The target is a bacterial protein containing a DUF523 domain, and the binder is a nanobody. All structures and outcomes here are computed predictions, with no laboratory measurement behind them.

Target sequence: MALPPILVSACLVGLCSRYDGVCRPSTVCLDALRGLAWVPCCPEQLGGLPTPRLAADIDGGDGEAVLAGAARIIAKDGADVTASFLRGAEECGKIAAMLGARRAFLKARSPSCAVTGVIGVTAALLRRQGLTLDEF

Starting nanobody, numbered sequentially rather than by an antibody scheme: DVQLQESGGGLVQAGGSLRLSCAASGSTSGLYMMGWWRQAPGKEREFVARILSGGGTLLADSVKGRFTISIDSAENTLALQMNRLKPEDTAVYYCFAEGSGRYWGQGTQVTVSS

Computed backbone of the complex, before any changes:
């Protein structure tokens, strides 16, 4: 029986999904994925945000607070992009559930994907769904 | 502007059930989250449950397995089904909605007697 695929932040595998549109694959992440099935996703693109887009960050808490409606996500120009981040997190959660994914490899220092420090919105949701999270 | 009207509160014995409703009216098309907070006497307002426009729900640990949140999108009506109520659930329950701003209802009292 094949192992369920690993969910991976799209930028780590070289998709040009970063807010600035730059393609920056992680060789450490790609090495960790060697021989494994995986599916890339970008929560911010799945939430309907363009590439490129203005950088955004969590205002008033962490990703758990955003999930509960206690914090917001604000772009550099002051635009409130909270709805897009929440939609993207939910879509990533759907992908994980449909594939039976048990693990996610997530991008560090991301308002969507960070695991350590201020946890990102998508990371918080996937952790609540029971996935084991690894940060790159 | 969004207006929120709660209903369904009241007095119930421990172990009983209540269903709260919250009707949303006004400029509701931009709302991406609706939910419930509650405030017991002498305590800070605390999160109870919320539902996102995509259907995803989150419930506080203290109510998981007992409360269910749902929305009737055709009628813009949020519901909170509360089962196996405990005296600790006694509080004013506030509907909230999030969109271009944050909106609150005026609250409905729930009293659970032992």
């Amino acid at each position: 029986m094949a192992l369920p695929p690993i969910l991976v932040s799209a930028c780590l595998v070289g998709l040009c999904s970063r807010y600035d549109g730059v393609c920056r694959p992680s060789t450490v992440c790609l090495d960790a994925l060697r021989g494994l099935a995986w599916v890339p996703c970008c929560p911010e693109q799945l939430g309907g945000l363009p590439t490129p887009r203005l950088a955004a960050d969590i205002d008033g808490g962490d990703g758990e607070a955003v999930l509960a409606g206690a914090a917001r996500i604000i772009a550099k120009d002051g635009a409130d992009v909270t709805a897009s981040f929440l939609r993207g997190a939910e879509e990533c959660g759907k992908i994980a559930a449909m594939l039976g994914a048990r693990r996610a490899f997530l991008k560090a220092r991301s308002p969507s994907c960070a695991v350590t420090g201020v946890i990102g919105v998508t990371a918080a949701l996937l952790r609540r769904q029971g996935l084991t999270l690894d940060e790159f | 502007d969004v207006q929120l009207q709660e209903s369904g509160g009241g007095l119930v014995q421990a172990g009983g059930s209540l269903r709260l409703s919250c009707a949303a009216s006004g400029s509701t098309s931009g709302l991406y989250m609706m939910g419930w907070w509650r405030q017991a006497p002498g305590k800070e307002r605390e999160f109870v449950a919320r539902i996102l426009s995509g259907g995803g729900t989150l419930l506080a640990d203290s109510v998981k397995g007992r409360f269910t949140i749902s929305i009737d999108s055709a009628e813009n009506t949020l519901a909170l089904q509360m089962n196996r109520l405990k005296p600790e659930d006694t509080a004013v329950y506030y509907c909230f909605a999030e969109g271009s701003g944050r909106y609150w209802g005026q609250g409905t009292q729930v009293t659970v007697s032992s």

The target's site runs from helical V66, L67 and A68 through the G69–A71 loop to R72 on a strand. Beside these lie helical T82, A83, L86, E90 and R128. The starting nanobody, our first lead, meets this surface with all three CDRs and some framework.

## Mutant 1: CDR2 and CDR3

If L58→Q and G99→D are engineered into the binder, the target is predicted to find it a far looser partner. No reliable pose emerges. Binder L58 packs against target L67, A68 and R128, a largely nonpolar patch that may suit glutamine poorly, but the new charge at 99, beside target R72, could also be responsible.

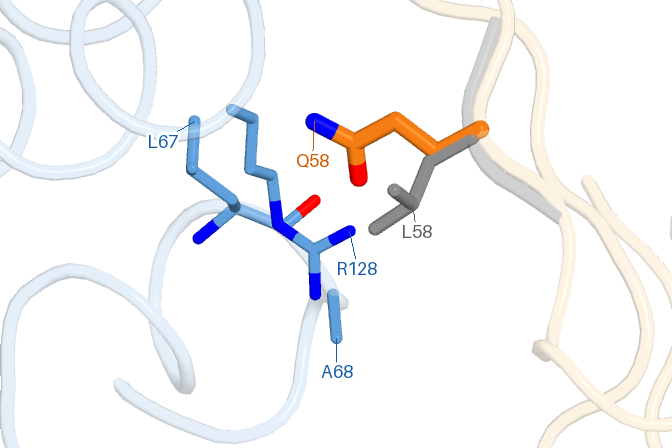
L58→Q overlaid on the lead's pose near L67, A68 and R128, with the old side chain gray, the new one orange and target residues blue. In every panel, a dashed line is a polar contact in that particular model; the text goes by what most predictions agree on, which may be fewer bonds.

## Mutant 2: all three CDRs

If the binder takes on M33→F, G54→D and E98→M, its engagement will likely be severely impaired. Binder M33 lies against target G69, E98 forms a salt bridge with target R72, and G54 has no lasting contact. A rigid ring may fit badly against G69, though without a credible pose we cannot assign blame.

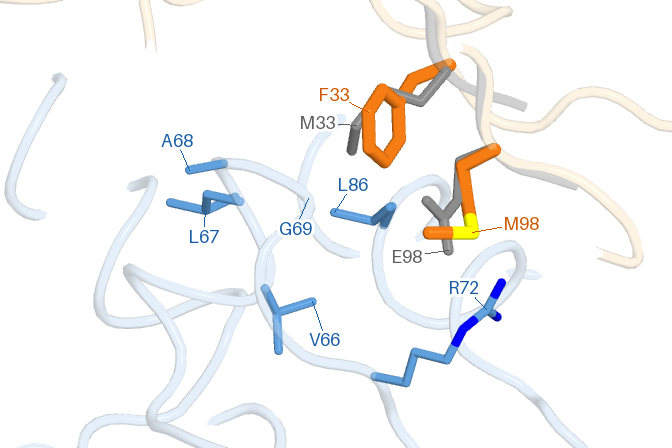
M33→F and E98→M overlaid on the lead's pose near target G69 and R72.

## Mutant 3: positions 50, 56 and 99

As for R50→K, G56→N and G99→S, the binder is expected to bind much worse, and its placement becomes uncertain. Binder R50 hydrogen-bonds to the backbone of target L67, a bond the shorter lysine might miss. The two glycines only graze the target, yet their flexibility could matter too.

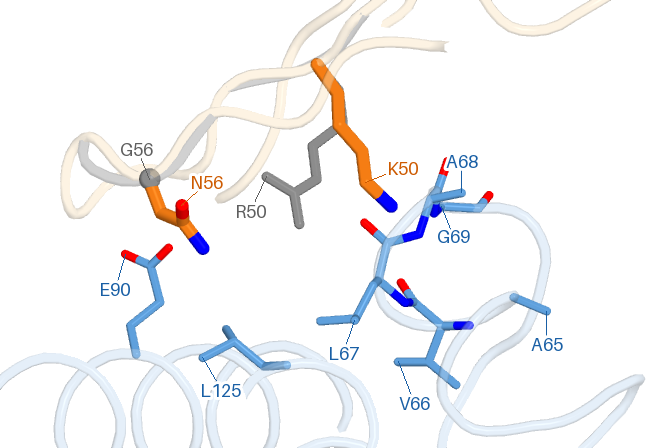
R50→K and G56→N overlaid on the lead's pose near target L67 and E90.

## Mutant 4: two histidines

In silico, L52→H with G56→H should lower affinity sharply. Binder L52 rests on target L86 and E90, with G56 just brushing E90. Two polar rings could crowd this spot and weaken the hydrophobic contact, but there is no dependable pose to check.

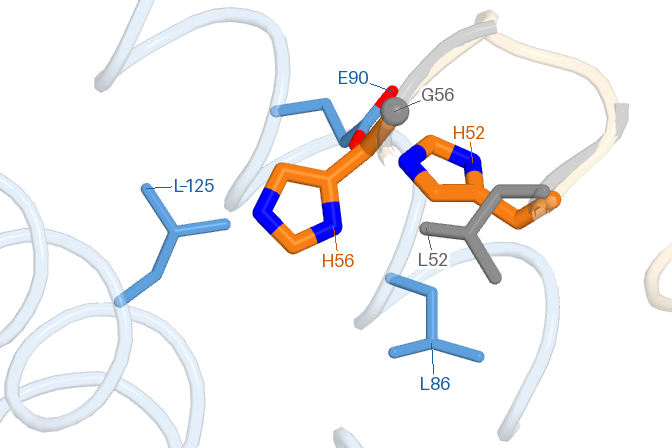
L52→H and G56→H overlaid on the lead's pose near target L86 and E90.

## Mutant 5: two glycines

Here G56→S and G101→R are examined, and predicted binding is essentially unaffected. Binder S56 packs against target E90 and hydrogen-bonds to it, while the backbone of R101 bonds to target R72. Binder L58, however, loses target A68. The extra bonds bring no net benefit, so the starting design remains the current lead.

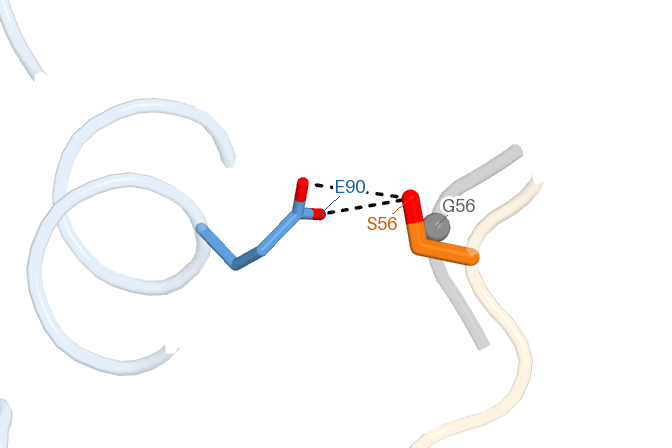
G56→S beside target E90.

## Mutant 6: positions 32, 56 and 102

The mutant carrying Y32→W, G56→S and R102→K shows a large predicted loss of affinity, with no convincing pose. Binder Y32 covers target T82, A83 and L86, and R102 bonds to the backbone of target G69. Since S56 is tolerated in mutant 5, suspicion falls on the bulkier tryptophan or the shorter lysine.

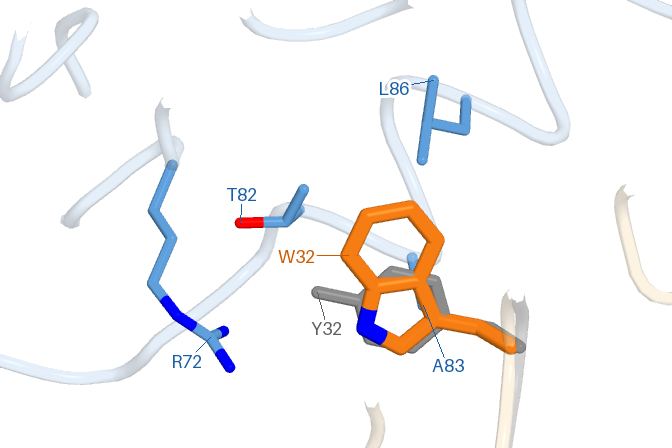
Y32→W overlaid on the lead's pose near target T82, A83 and L86.

## Mutant 7: positions 56 and 98

With G56→S and E98→M built in, the target is predicted to find the binder a far tighter partner. Binder S56 again bonds to target E90, and L58 again loses target A68. Binder M98 gives up the salt bridge but packs on both target G69 and R72.

An exposed salt bridge pays heavily for shedding water, so nonpolar packing may be worth more here. Mutant 5 hints that serine is not enough, but neither mutation is tested alone. Both are carried forward in the current lead.

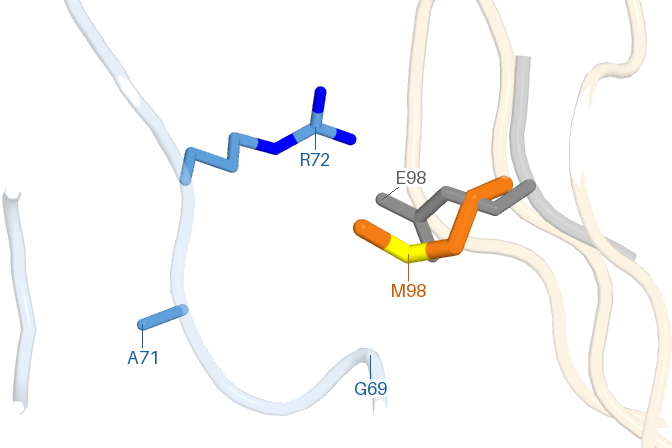
E98→M beside target G69, A71 and R72.

## Mutant 8: CDR1 and CDR3

If the binder takes on M34→R, S100→Q and G101→R, its engagement will likely be enhanced. The contacts hardly explain why. Binder residue 34 still makes no lasting contact, 100 still only skims target R72, and 101 keeps a backbone bond to R72 that glycine already makes in the lead. Binder K64 is no longer close to target R128, which may ease repulsion. All three mutations join the current lead.

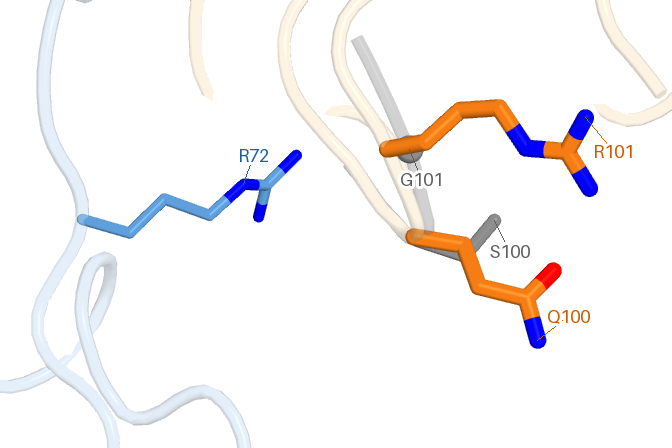
G101→R and S100→Q beside target R72.

## Mutant 9: within CDR2

As for L52→F and S56→T, the binder ends up binding much worse in the prediction. Binder F52 keeps target L86 and E90 and adds R87, while T56 preserves serine's bond to E90. The contacts therefore do not account for the drop, although the added bulk could strain the fit.

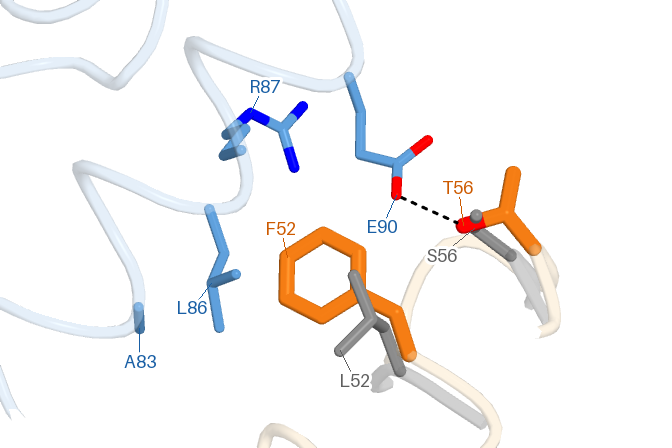
L52→F and S56→T near target L86, R87 and E90.

## Mutant 10: positions 52, 99 and 102

In silico, L52→F, G99→R and R102→Y should greatly reduce affinity, and no trustworthy pose remains. In the current lead, binder R102 bonds to the backbones of target G69 and A70, which tyrosine is unlikely to reproduce. Binder G99 bonds through its backbone to target R72, so arginine there could bring like charges together. F52 is already suspect.

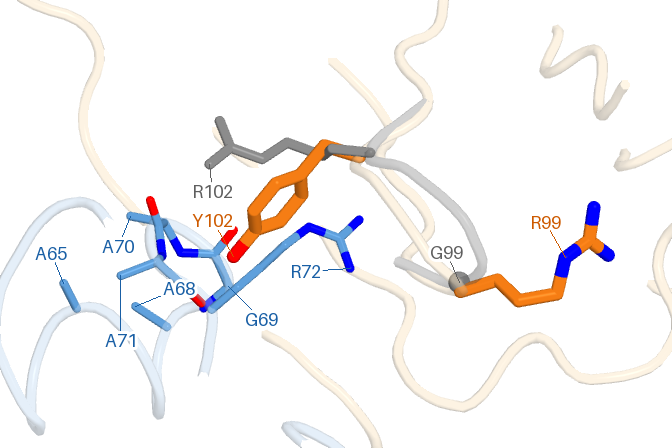
R102→Y and G99→R overlaid on the lead's pose near target G69, A70 and R72.

## Mutant 11: positions 32 and 52

Here Y32→M and L52→Y are examined, and predicted binding is greatly diminished. Binder M32 still covers target T82, A83 and L86, but lacks the hydrogen bond to R72 that Y32 makes in the current lead. Binder Y52 keeps target E90 and loses L86, and R101 loses its bond to R72. Binder M33 now reaches L86 and R50 forms a salt bridge with E90, apparently without compensating.

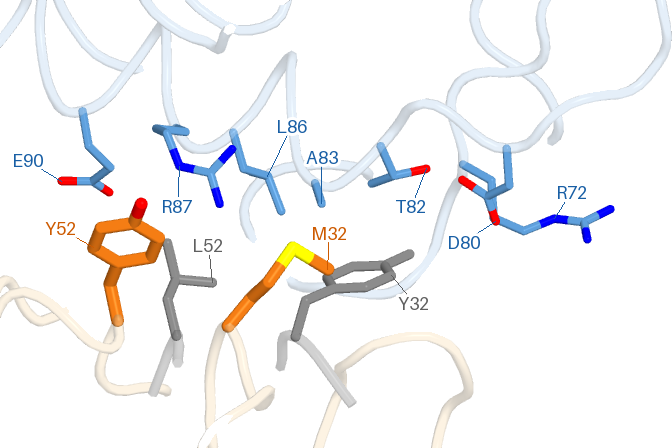
Y32→M and L52→Y near target R72, L86 and E90.

## Mutant 12: positions 56 and 102

For S56→K with R102→Y, the prediction is a large loss of affinity and no well-defined pose. Lysine might seem a natural partner for target E90, but could be too long to replace serine's close hydrogen bond. Losing binder R102's hold on the target's G69–A70 backbone is an equally plausible cause.

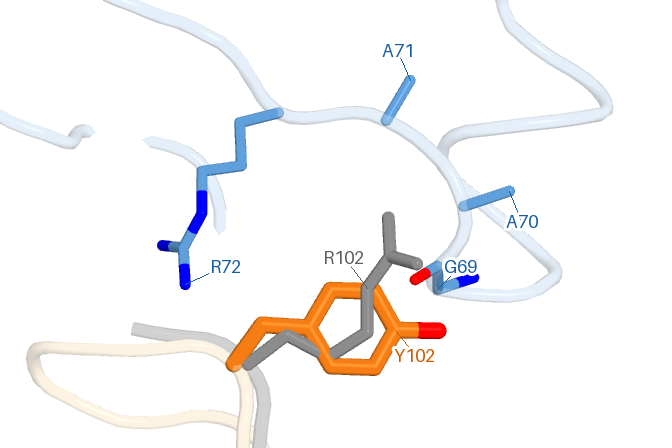
R102→Y overlaid on the lead's pose near target G69–R72.

## Mutant 13: positions 50 and 96

If R50→P and F96→L are introduced, the target should find the binder a much looser partner. Binder P50 touches target A68 but cannot donate arginine's hydrogen bond to L67, and L96 loses phenylalanine's contact with target G69. The interface rearranges: binder M33, W37 and G54 gain contacts, while L58 loses target R128, R101 its bond to R72, and R102 its bond to A70.

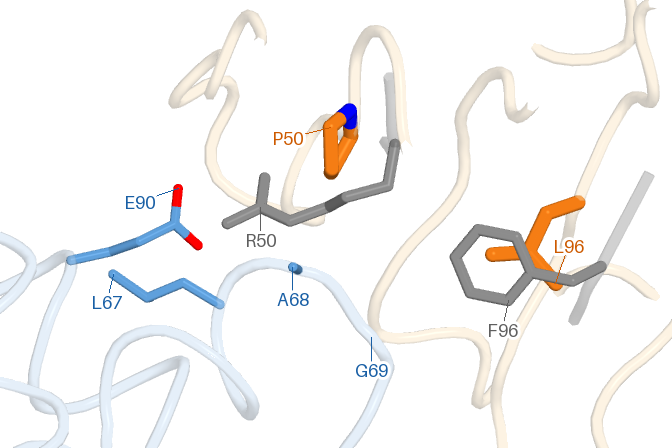
R50→P and F96→L near target L67, A68 and G69.

## Mutant 14: positions 58, 96 and 99

If the binder takes on L58→V, F96→T and G99→E, its engagement will likely be badly impaired. The pose is too uncertain to read. Shorter side chains at 58 and 96 may fall short of target L67, R128 and G69, and the effect of the glutamate cannot be separated from theirs.

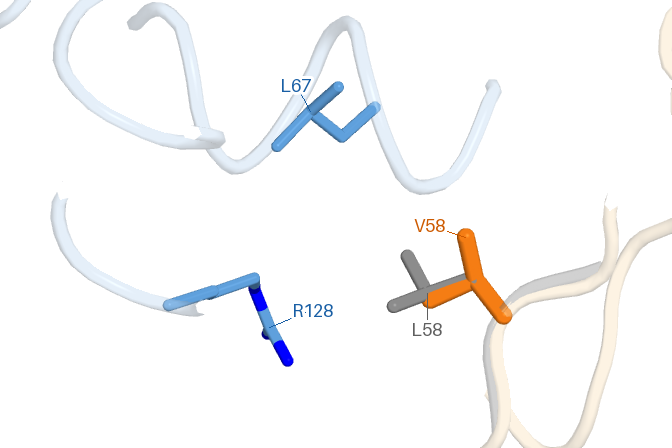
L58→V overlaid on the lead's pose near target L67 and R128.

## Mutant 15: positions 52 and 99

As for L52→M and G99→E, the binder is expected to bind worse, though the drop is more moderate. Binder M52 holds target L86 but loses E90. Binder E99 keeps the backbone bond to target R72 without forming a salt bridge, and Q100 adds another backbone bond there. Poorer packing at 52 or lost flexibility at 99 could outweigh that addition.

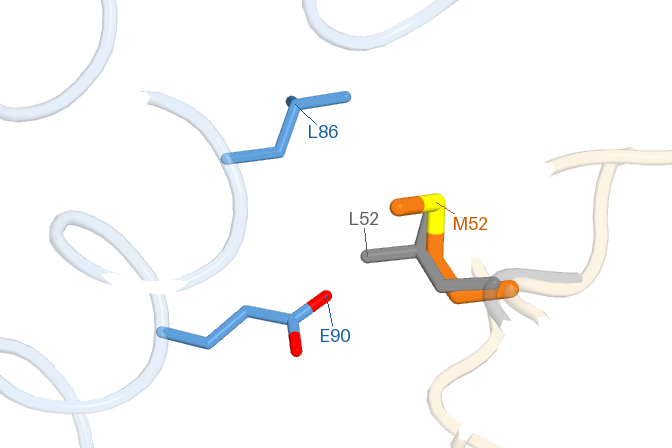
L52→M beside target L86 and E90.

## Mutant 16: positions 32, 50 and 101

In silico, Y32→W, R50→L and R101→E should lower affinity steeply, leaving no reliable pose. Tryptophan lacks the hydroxyl with which binder Y32 can bond to target R72, and leucine cannot replace R50's bond to target L67. Any attraction between E101 and R72 seems insufficient to compensate.

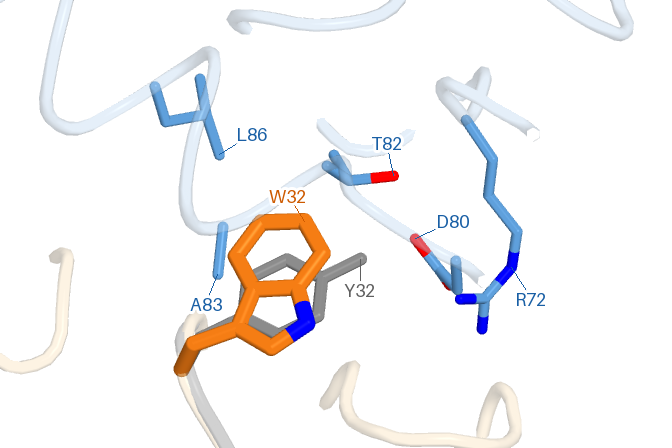
Y32→W overlaid on the lead's pose near target R72, T82, A83 and L86.

## What the target wants

The best design is mutant 8, carrying M34→R, G56→S, E98→M, S100→Q and G101→R. It is predicted to bind far better than the starting nanobody, with moderate confidence in the interface.

Final sequence: DVQLQESGGGLVQAGGSLRLSCAASGSTSGLYMRGWWRQAPGKEREFVARILSGGSTLLADSVKGRFTISIDSAENTLALQMNRLKPEDTAVYYCFAMGQRRYWGQGTQVTVSS

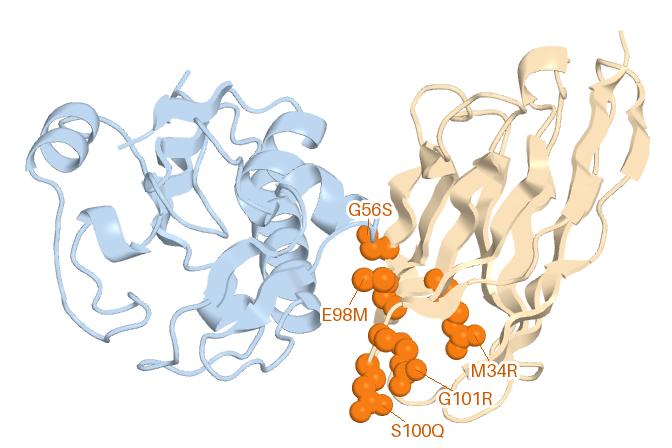
The final complex, with the target pale blue, the binder pale orange and the side chains changed from the start as orange spheres.

The predictions favor hydrogen-bond donors for the target's exposed backbone: binder R50 for L67, W37 for A68, and R102 for G69 and A70. Around these, they favor nonpolar packing, with binder M33, F96 and M98 on G69, F47 on A68, and L58 on L67 and R128.

Across the site, binder Y32 and L52 cover target L86, and a small hydroxyl side chain at 56 meets E90. Target R72 is held by binder Y32, M98 and the backbone at 99 and 101, with no need for an acidic partner.

The predictions argue against replacing binder R50 or R102, putting rings at 52, shortening 58 or 96, and giving up Y32 or G99. Every mutant combines mutations, so these cautions are inferences, strongest where different substitutions at one position repeatedly accompany a loss.